Q: The target is a STAS domain-containing protein from Leptospira.

Target sequence: MVVSFDEVAFEELKSVLALVFYQFNLHVKINLSRVKILPLPVAMKLLSFGFDLRLKSRTLVIEGASVSFKKLIRFYRMDRAILIL

Starting nanobody, numbered sequentially rather than by an antibody scheme: QVQLQESGGGLVQAGGSLRLSCAASGSSISNNIAGWYRQAPGKQREFVAISLGERYYAAGSVKGRFTISRDNAKNTVYLQMNSLEPEDTAVYYCNVWIGSGRYWGQGTQVTVSA

Predicted starting complex, target first:
């Protein structure tokens, strides 16, 4: 399942992630290449979602992660659960 | 190529109802996320509702008043808007994620008079 964002509102993100989570056994790719600013609550929700997918043997794939988002992933030791392209 | 055509907008009095339609061509919308967004003059585009299969979520500002649905045979997504308020006045856009792409319609104007 591939989802691309231009801008990320927290309410939209939560709704999208909930929808794609119910698509069982699908890996999820999120394209952030066109996102200029990734707010911390959004970034933390993405980390939590990556962990939730991992519990279901699914992978979160991020395309276009900012440097700060990559650092956040490493800080929380999620670099094995979340694949960065 | 994917094309989205919105219809059903117009002028309605507060408390009234409208049903918007978004007809997709060039690809099936089955098993793809589809949704509705709106933009009022001078404001940022706002999430309204999205669906996948039989599940949907609506923004808090329209929850309980707006319902999203689909007719896969017609390759069409609907937005049922009830209990309309003047604050719902905006251009409404339909949106679909297909493959790696995100596709938008041209928009339909909804105007709610007091």
């Amino acid at each position: 399942m591939v989802v691309s964002f231009d801008e990320v509102a927290f309410e939209e993100l939560k709704s999208v992630l909930a929808l794609v989570f119910y698509q069982f056994n699908l890996h999820v790719k999120i394209n952030l290449s066109r996102v200029k600013i990734l707010p911390l609550p959004v970034a933390m929700k993405l980390l939590s979602f990556g962990f939730d997918l991992r519990l279901k043997s699914r992978t979160l794939v991020i395309e276009g992660a900012s440097v700060s988002f990559k650092k956040l992933i490493r800080f929380y030791r999620m670099d094995r659960a979340i694949l960065i392209l | 190529q994917v094309q989205l055509q919105e219809s059903g907008g117009g002028l309605v009095q507060a408390g009234g109802s409208l049903r918007l339609s978004c007809a997709a061509s060039g690809s099936s919308i089955s098993n793809n996320i589809a949704g509705w967004y709106r933009q009022a003059p001078g404001k940022q585009r706002e999430f309204v509702a999205i669906s996948l299969g039989e599940r949907y979520y609506a923004a808090g500002s329209v929850k309980g008043r707006f319902t999203i649905s689909r007719d896969n045979a017609k390759n069409t997504v609907y937005l049922q808007m009830n209990s309309l308020e003047p604050e719902d006045t905006a251009v409404y856009y339909c949106n679909v994620w297909i493959g790696s792409g995100r596709y938008w319609g041209q928009g339909t104007q909804v105007t709610v008079s007091a």

A: The structures and binding effects that follow may be plausible, but all are computed and none is measured.

Q: The first step is Leu52Ala, in the binder's CDR2. What does the leucine touch, and what happens when it shrinks?

A: Leu52 rests against target Leu19 and Gln23. With alanine, computed binding goes up sharply, and this design becomes the template, the best so far and the basis for further changes. Ala52 keeps both contacts and adds target Phe24. Binder Ile33 also reaches Phe24 and binder Arg55 reaches Leu19, although the backbone of binder Ser100 loses its hydrogen bond to target Ser4. The smaller side chain probably lets the surrounding loops settle closer to the end of the target helix.

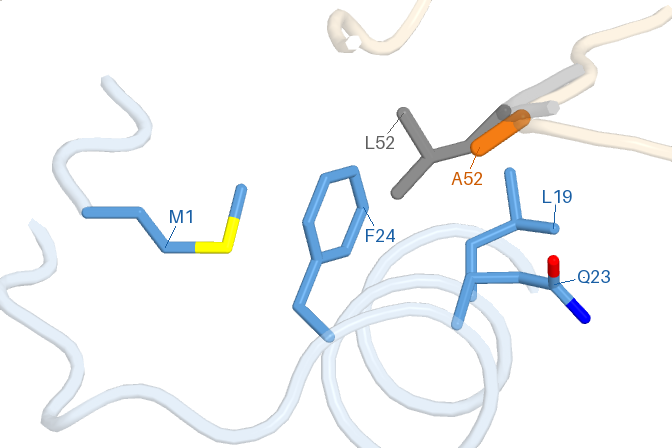
Leu52Ala, with the old side chain in gray, the new one in orange, and target Met1, Leu19, Gln23 and Phe24 in blue. These views use one predicted model apiece and draw its polar contacts as dashes; the text goes by what most predictions agree on, which may be fewer bonds.

Q: In the same loop, Arg55 lies along target Leu19, Tyr22 and Gln23. How does Arg55Ile fare?

A: It brings a large predicted loss. Isoleucine touches the same residues, so the contacts do not explain the drop. A stiff, branched hydrocarbon may be a poor substitute for a flexible chain with a polar tip.

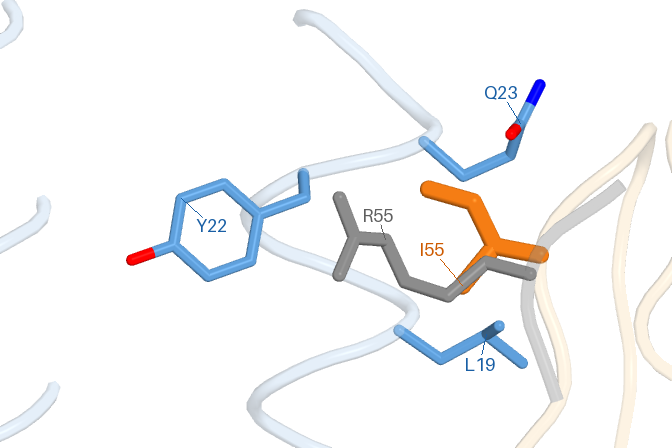
Arg55Ile beside target Leu19, Tyr22 and Gln23.

Q: What about Ile50Val, also in CDR2?

A: Ile50 sits on Ser15, Val16 and Leu19 of the target helix. Computed binding goes up, and Val50 joins Ala52 in the template. Valine holds the same contacts with one carbon fewer, which suggests that it covers this largely nonpolar patch with less crowding.

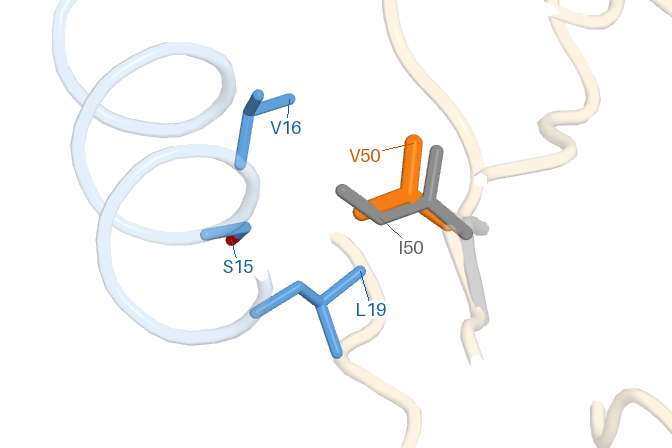
Ile50Val against target Ser15, Val16 and Leu19.

Q: Gly99Met adds a side chain in CDR3. What follows?

A: Gly99 only grazes target Val2. The change gives a predicted loss and is dropped. Methionine engages Val2 no better, so it may cost the loop some of glycine's backbone freedom while offering nothing in return.

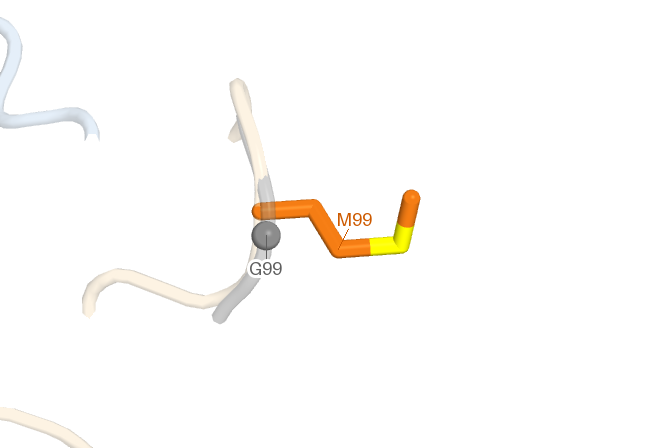
Gly99Met, with no target residue near enough to draw.

Q: In the template, Ile33 of CDR1 touches target Met1, Leu19 and Phe24. What does Ile33Leu do?

A: Computed binding is about level, and the template keeps isoleucine. Leucine retains target Leu19 but trades Met1 and Phe24 for Val3. One set of hydrophobic contacts seems to be worth about as much as the other.

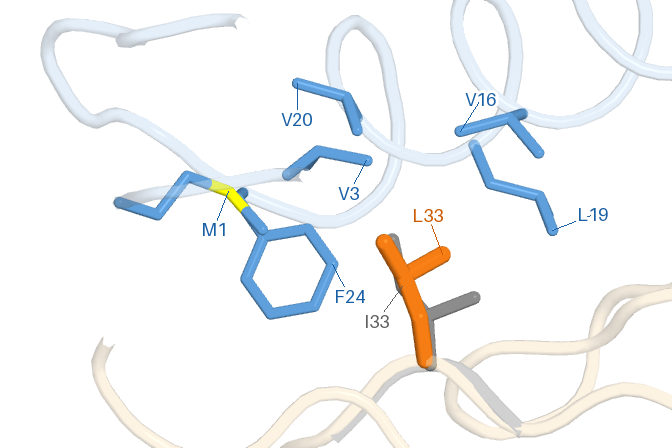
Ile33Leu among target Met1, Val3, Val16, Leu19, Val20 and Phe24.

Q: How about Arg55Leu, where the arginine meets target Leu19, Tyr22 and Gln23?

A: Computed binding goes down, though less than with isoleucine. Of those target residues, leucine reaches only Tyr22. Neither hydrocarbon side chain can form hydrogen bonds, which may matter beside the amide of Gln23.

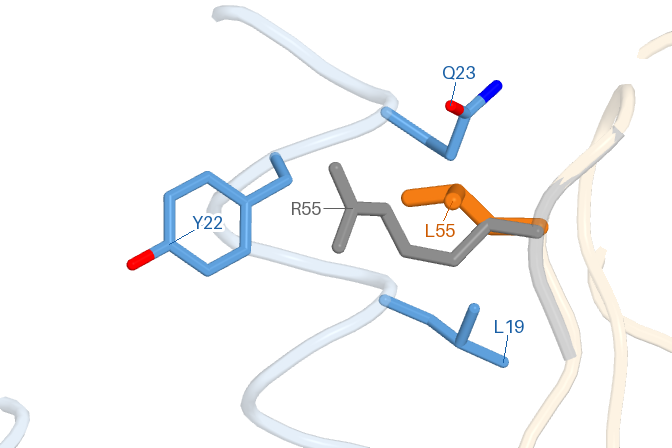
Arg55Leu with target Leu19, Tyr22 and Gln23.

Q: The next step combines Gly53Glu + Arg55Leu + Arg102His. What is being replaced?

A: In CDR2, Gly53 skims target Gln23, while Arg55 contacts target Leu19, Tyr22 and Gln23. In CDR3, Arg102 forms salt bridges with target Asp6 and Glu12. The predicted loss is large, and the binder can no longer be placed reliably. Arg55Leu is already unfavorable alone, and a mostly neutral histidine is unlikely to sustain the salt bridges, but the extra damage cannot be assigned to any one change.

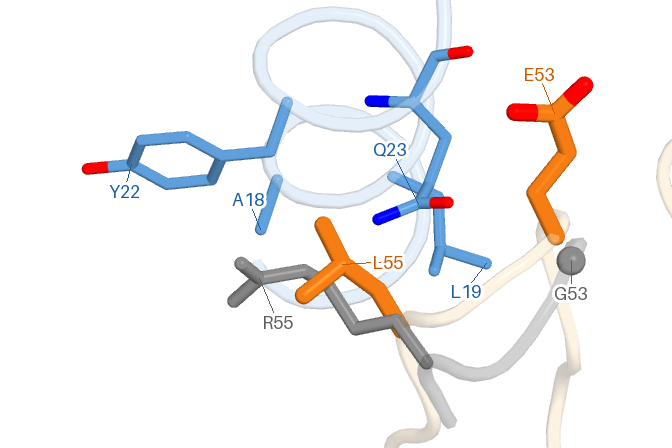
Arg55Leu and Gly53Glu overlaid on the template's pose, with target Ala18, Leu19, Tyr22 and Gln23.

Q: What happens with Ile33Trp, at the position touching target Met1, Leu19 and Phe24?

A: Computed binding goes down steeply, leaving no trustworthy pose from which to read contacts. Since leucine is tolerated here, the likely problem is size: the site takes a medium hydrophobic side chain but may lack room for a double ring.

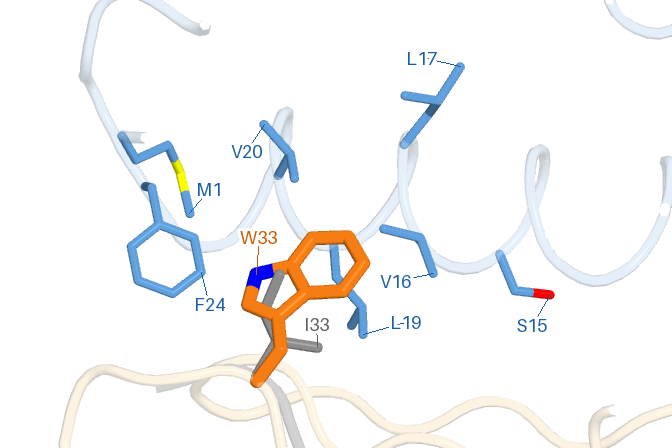
Ile33Trp overlaid on the template's pose, near target residues including Met1, Val16, Leu19, Val20 and Phe24.

Q: And Asn31Asp + Arg55Lys + Ser100Arg, one change in each CDR?

A: Asn31 brushes target Phe24, Arg55 lies on target Leu19, Tyr22 and Gln23, and Ser100 just reaches target Val2. Together the changes leave computed binding essentially unchanged, so none is kept. Asp31 remains marginal, and Lys55 holds Leu19 and Gln23 but not Tyr22. Arg100 forms a salt bridge with target Glu63 while approaching the like charge of target Lys29. Attraction and repulsion may cancel, although the combination hides individual effects.

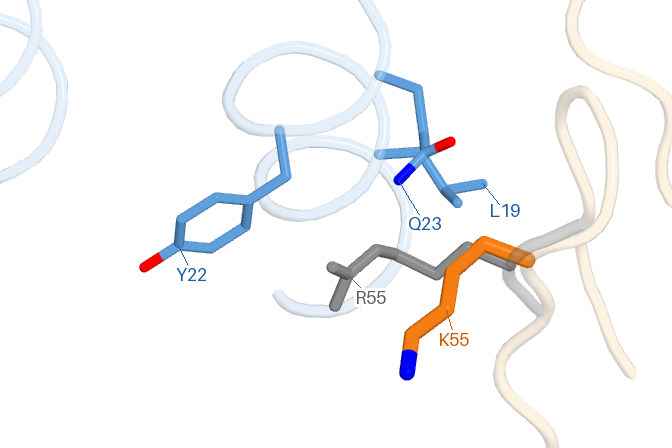
Arg55Lys next to target Leu19, Tyr22 and Gln23.

Q: Ala52Val + Gly53His + Arg55His all fall in CDR2. How do they do?

A: Ala52 nestles against target Leu19, Gln23 and Phe24, Gly53 is at the edge of Gln23, and Arg55 spans target Leu19, Tyr22 and Gln23. The result is a large predicted loss, with no dependable placement of the binder. Added bulk at 52 and 53 could undo the close fit that alanine allows, but His55 could also contribute.

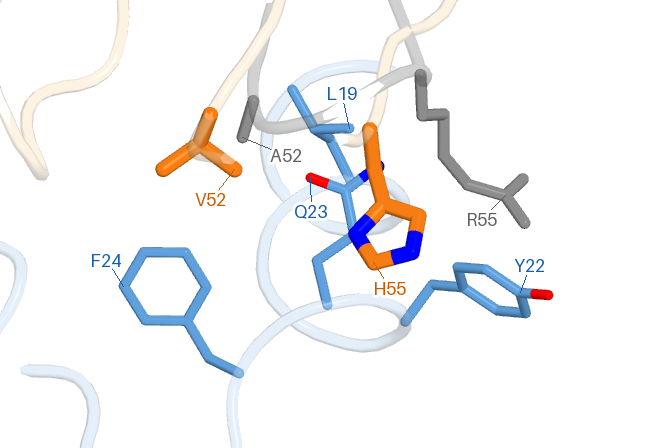
Ala52Val and Arg55His with target Leu19, Tyr22, Gln23 and Phe24.

Q: Arg55Tyr puts a ring where arginine contacts target Leu19, Tyr22 and Gln23. What is the effect?

A: Computed binding goes down. The new tyrosine touches only target Gln23 and does not stack on target Tyr22. Despite its hydroxyl, this rigid and largely nonpolar side chain seems ill suited to the position.

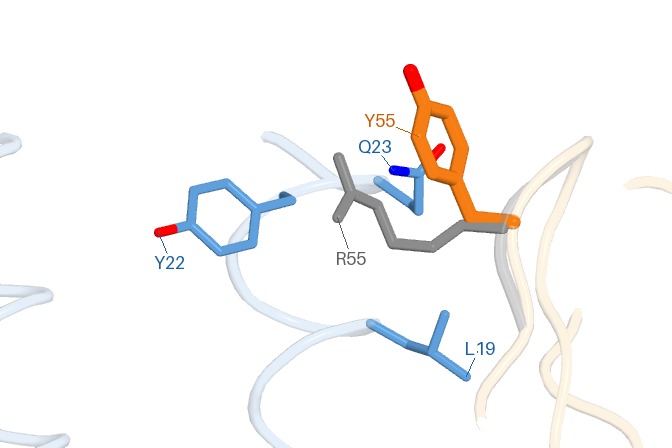
Arg55Tyr alongside target Leu19, Tyr22 and Gln23.

Q: Tyr57, in CDR2, covers target Ser15, Ala18 and Leu19. What comes of Tyr57Gly?

A: There is no clear predicted gain or loss, and tyrosine stays. Gly57 makes only glancing contact with target Ser15, and binder Arg55 slips off target Leu19. The contacts do not explain why this costs so little, a reminder that a side chain lying in the interface need not be essential.

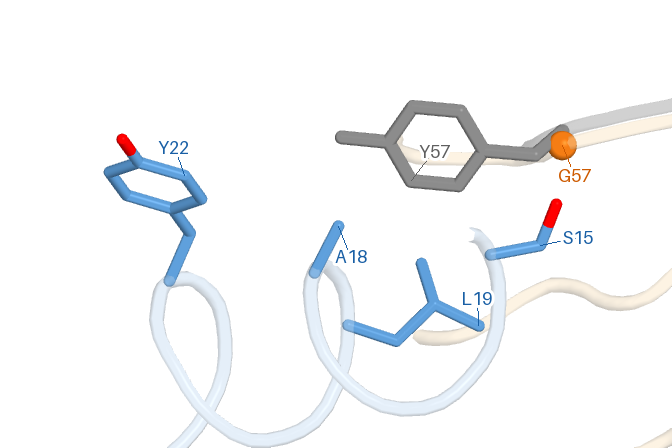
Tyr57Gly facing target Ser15, Ala18, Leu19 and Tyr22.

Q: What does Arg55Asn do at the patch formed by target Leu19, Tyr22 and Gln23?

A: Computed binding holds roughly steady, so the template retains arginine. Asparagine gives up target Leu19 and Tyr22, but rests on Gln23 and hydrogen-bonds to it. That bond may offset the lost packing. Set beside isoleucine, leucine and tyrosine, this suggests that a strongly polar end matters more here than length or positive charge.

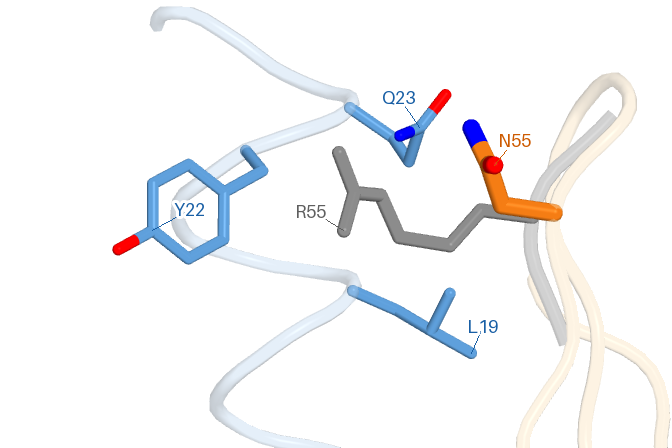
Arg55Asn near target Leu19, Tyr22 and Gln23.

Q: How does Gly99Glu turn out, at the CDR3 glycine that grazes target Val2?

A: It is a predicted loss. Glutamate still hardly meets Val2. Elsewhere, binder Arg102 gains contact with target Ser4, while framework Arg45 loses its salt bridge to target Asp6. With both methionine and glutamate unfavorable, the loop probably depends on glycine's small size or flexibility.

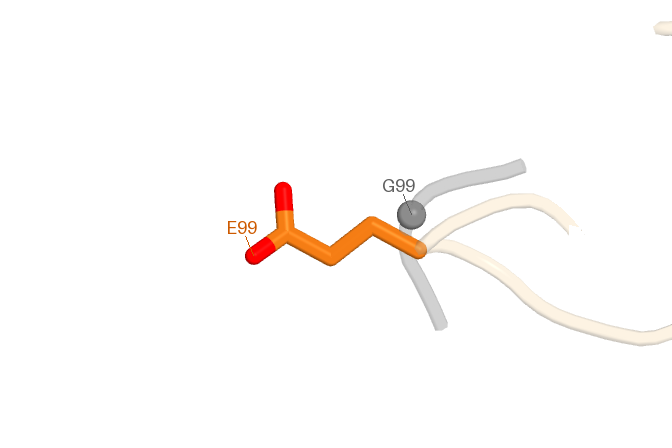
Gly99Glu, with no target residue within drawing range.

Q: Next is Arg102Asn, at the residue that pairs with target Asp6 and Glu12. What happens?

A: Computed binding goes down a long way, and no reliable pose emerges. This single change isolates the importance of Arg102. Asparagine is short and neutral, so it presumably cannot bridge the target's acidic side chains as arginine does.

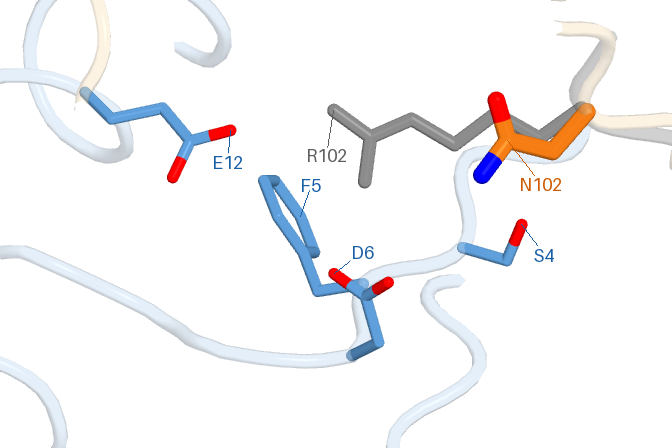
Arg102Asn overlaid on the template's pose, with target Ser4, Phe5, Asp6 and Glu12.

Q: Glu54, in CDR2, has only faint contact with target Gln23. What about Glu54Leu?

A: Computed binding scarcely moves, and the change is not adopted. Leucine is just as peripheral to Gln23. Swapping a charge for a hydrocarbon with so little effect suggests that this side chain contributes little to the interface.

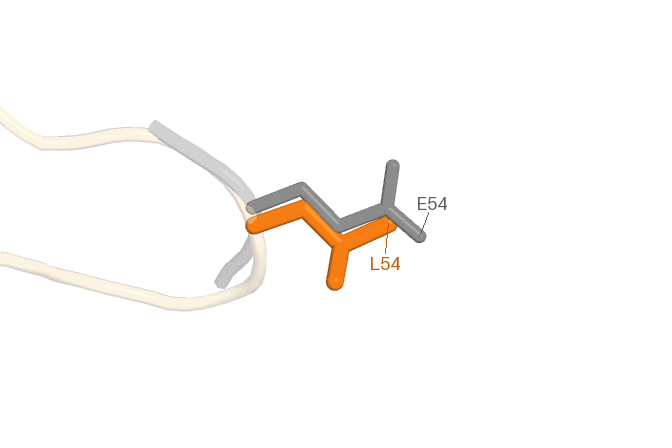
Glu54Leu, with no target residue close enough to show.

Q: Ala59Lys is at the end of CDR2, where alanine just reaches target Glu11. How does it compare?

A: It comes out about even in computed binding, so alanine remains. Lysine stays at the fringe of Glu11 and forms no salt bridge. An opposite charge nearby apparently adds little unless the charged groups actually meet.

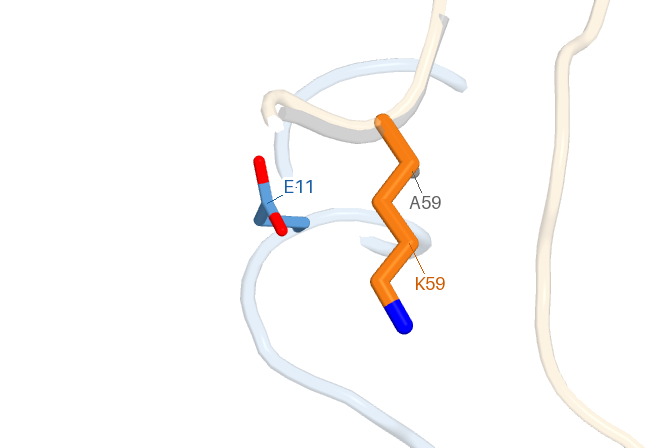
Ala59Lys near target Glu11.

Q: What is the outcome of Tyr57Phe + Ala59Glu + Arg102Glu?

A: Tyr57 lies on target Ser15, Ala18 and Leu19, Ala59 borders target Glu11, and Arg102 bridges target Asp6 and Glu12. A large predicted loss follows, with the binder's position uncertain. Reversing the charge at 102 is the likeliest cause, since losing that arginine alone is costly and position 57 tolerates even glycine. Glu59 might also repel target Glu11, but this step does not separate the effects.

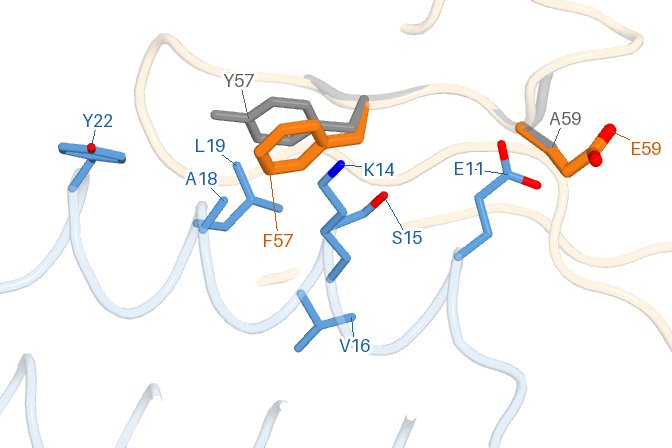
Tyr57Phe and Ala59Glu overlaid on the template's pose, with target residues including Glu11, Ser15, Ala18 and Leu19.

Q: And what about Asn32Gln + Tyr56Ser + Ser100Glu?

A: Asn32 in CDR1 has no lasting contact with the target, Tyr56 in CDR2 skims target Leu19, and Ser100 in CDR3 brushes target Val2. Computed binding goes up, and all three changes enter the template. Gln32 still has no steady partner and Ser56 remains marginal, whereas Glu100 leans on Val2 and forms a salt bridge with target Lys29. That pairing is a plausible source of the gain, especially as arginine here faces a like charge, but no variant isolates it.

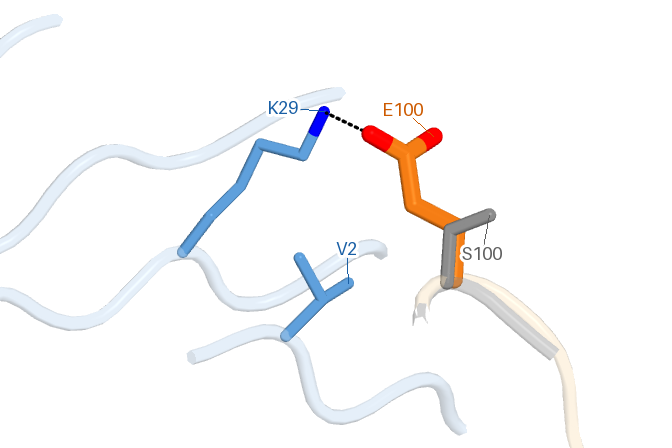
Ser100Glu with target Val2 and Lys29.

Q: Which design is best overall?

A: It is the one carrying Asn32Gln + Ile50Val + Leu52Ala + Tyr56Ser + Ser100Glu, with a large predicted gain over the start and a confidently modelled interface.

Final sequence: QVQLQESGGGLVQAGGSLRLSCAASGSSISNQIAGWYRQAPGKQREFVAVSAGERSYAAGSVKGRFTISRDNAKNTVYLQMNSLEPEDTAVYYCNVWIGEGRYWGQGTQVTVSA

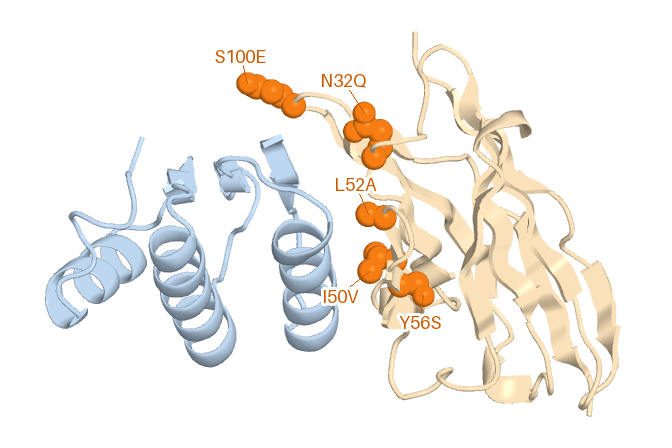
The whole final complex, with the target in pale blue, the binder in pale orange and side chains that differ from the start as orange spheres.

Q: What does this target want from a binder?

A: The predictions favor a close fit against the target's surface from Ser15 to Phe24, centered on Leu19. On the binder, that means compact nonpolar side chains, valine at 50 and alanine at 52, with isoleucine or leucine at 33. Position 55, beside target Gln23, does best with a polar end such as that of arginine or asparagine.

They also favor matched charges, above all binder Arg102 against target Asp6 and Glu12. Binder Glu100 opposite target Lys29 fits the pattern, though its support comes from a combined change.

Several untested binder residues complete the modelled interface. Arg45 pairs with target Asp6, Tyr37 hydrogen-bonds to target Glu12, Phe47 covers target Glu11, Glu12 and Ser15, and the Gly60 backbone bonds to Glu11. Trp97 rests on target Val3 and bonds to the backbone of target Ser4.

Binder positions 54, 57 and 59 look more forgiving, and the final hydrogen bond from Glu54 to target Gln23 is a backbone one. The predictions argue against replacing Gly99, putting bulk at 33 or 52, using a largely hydrophobic side chain at 55, and giving up the positive charge of Arg102.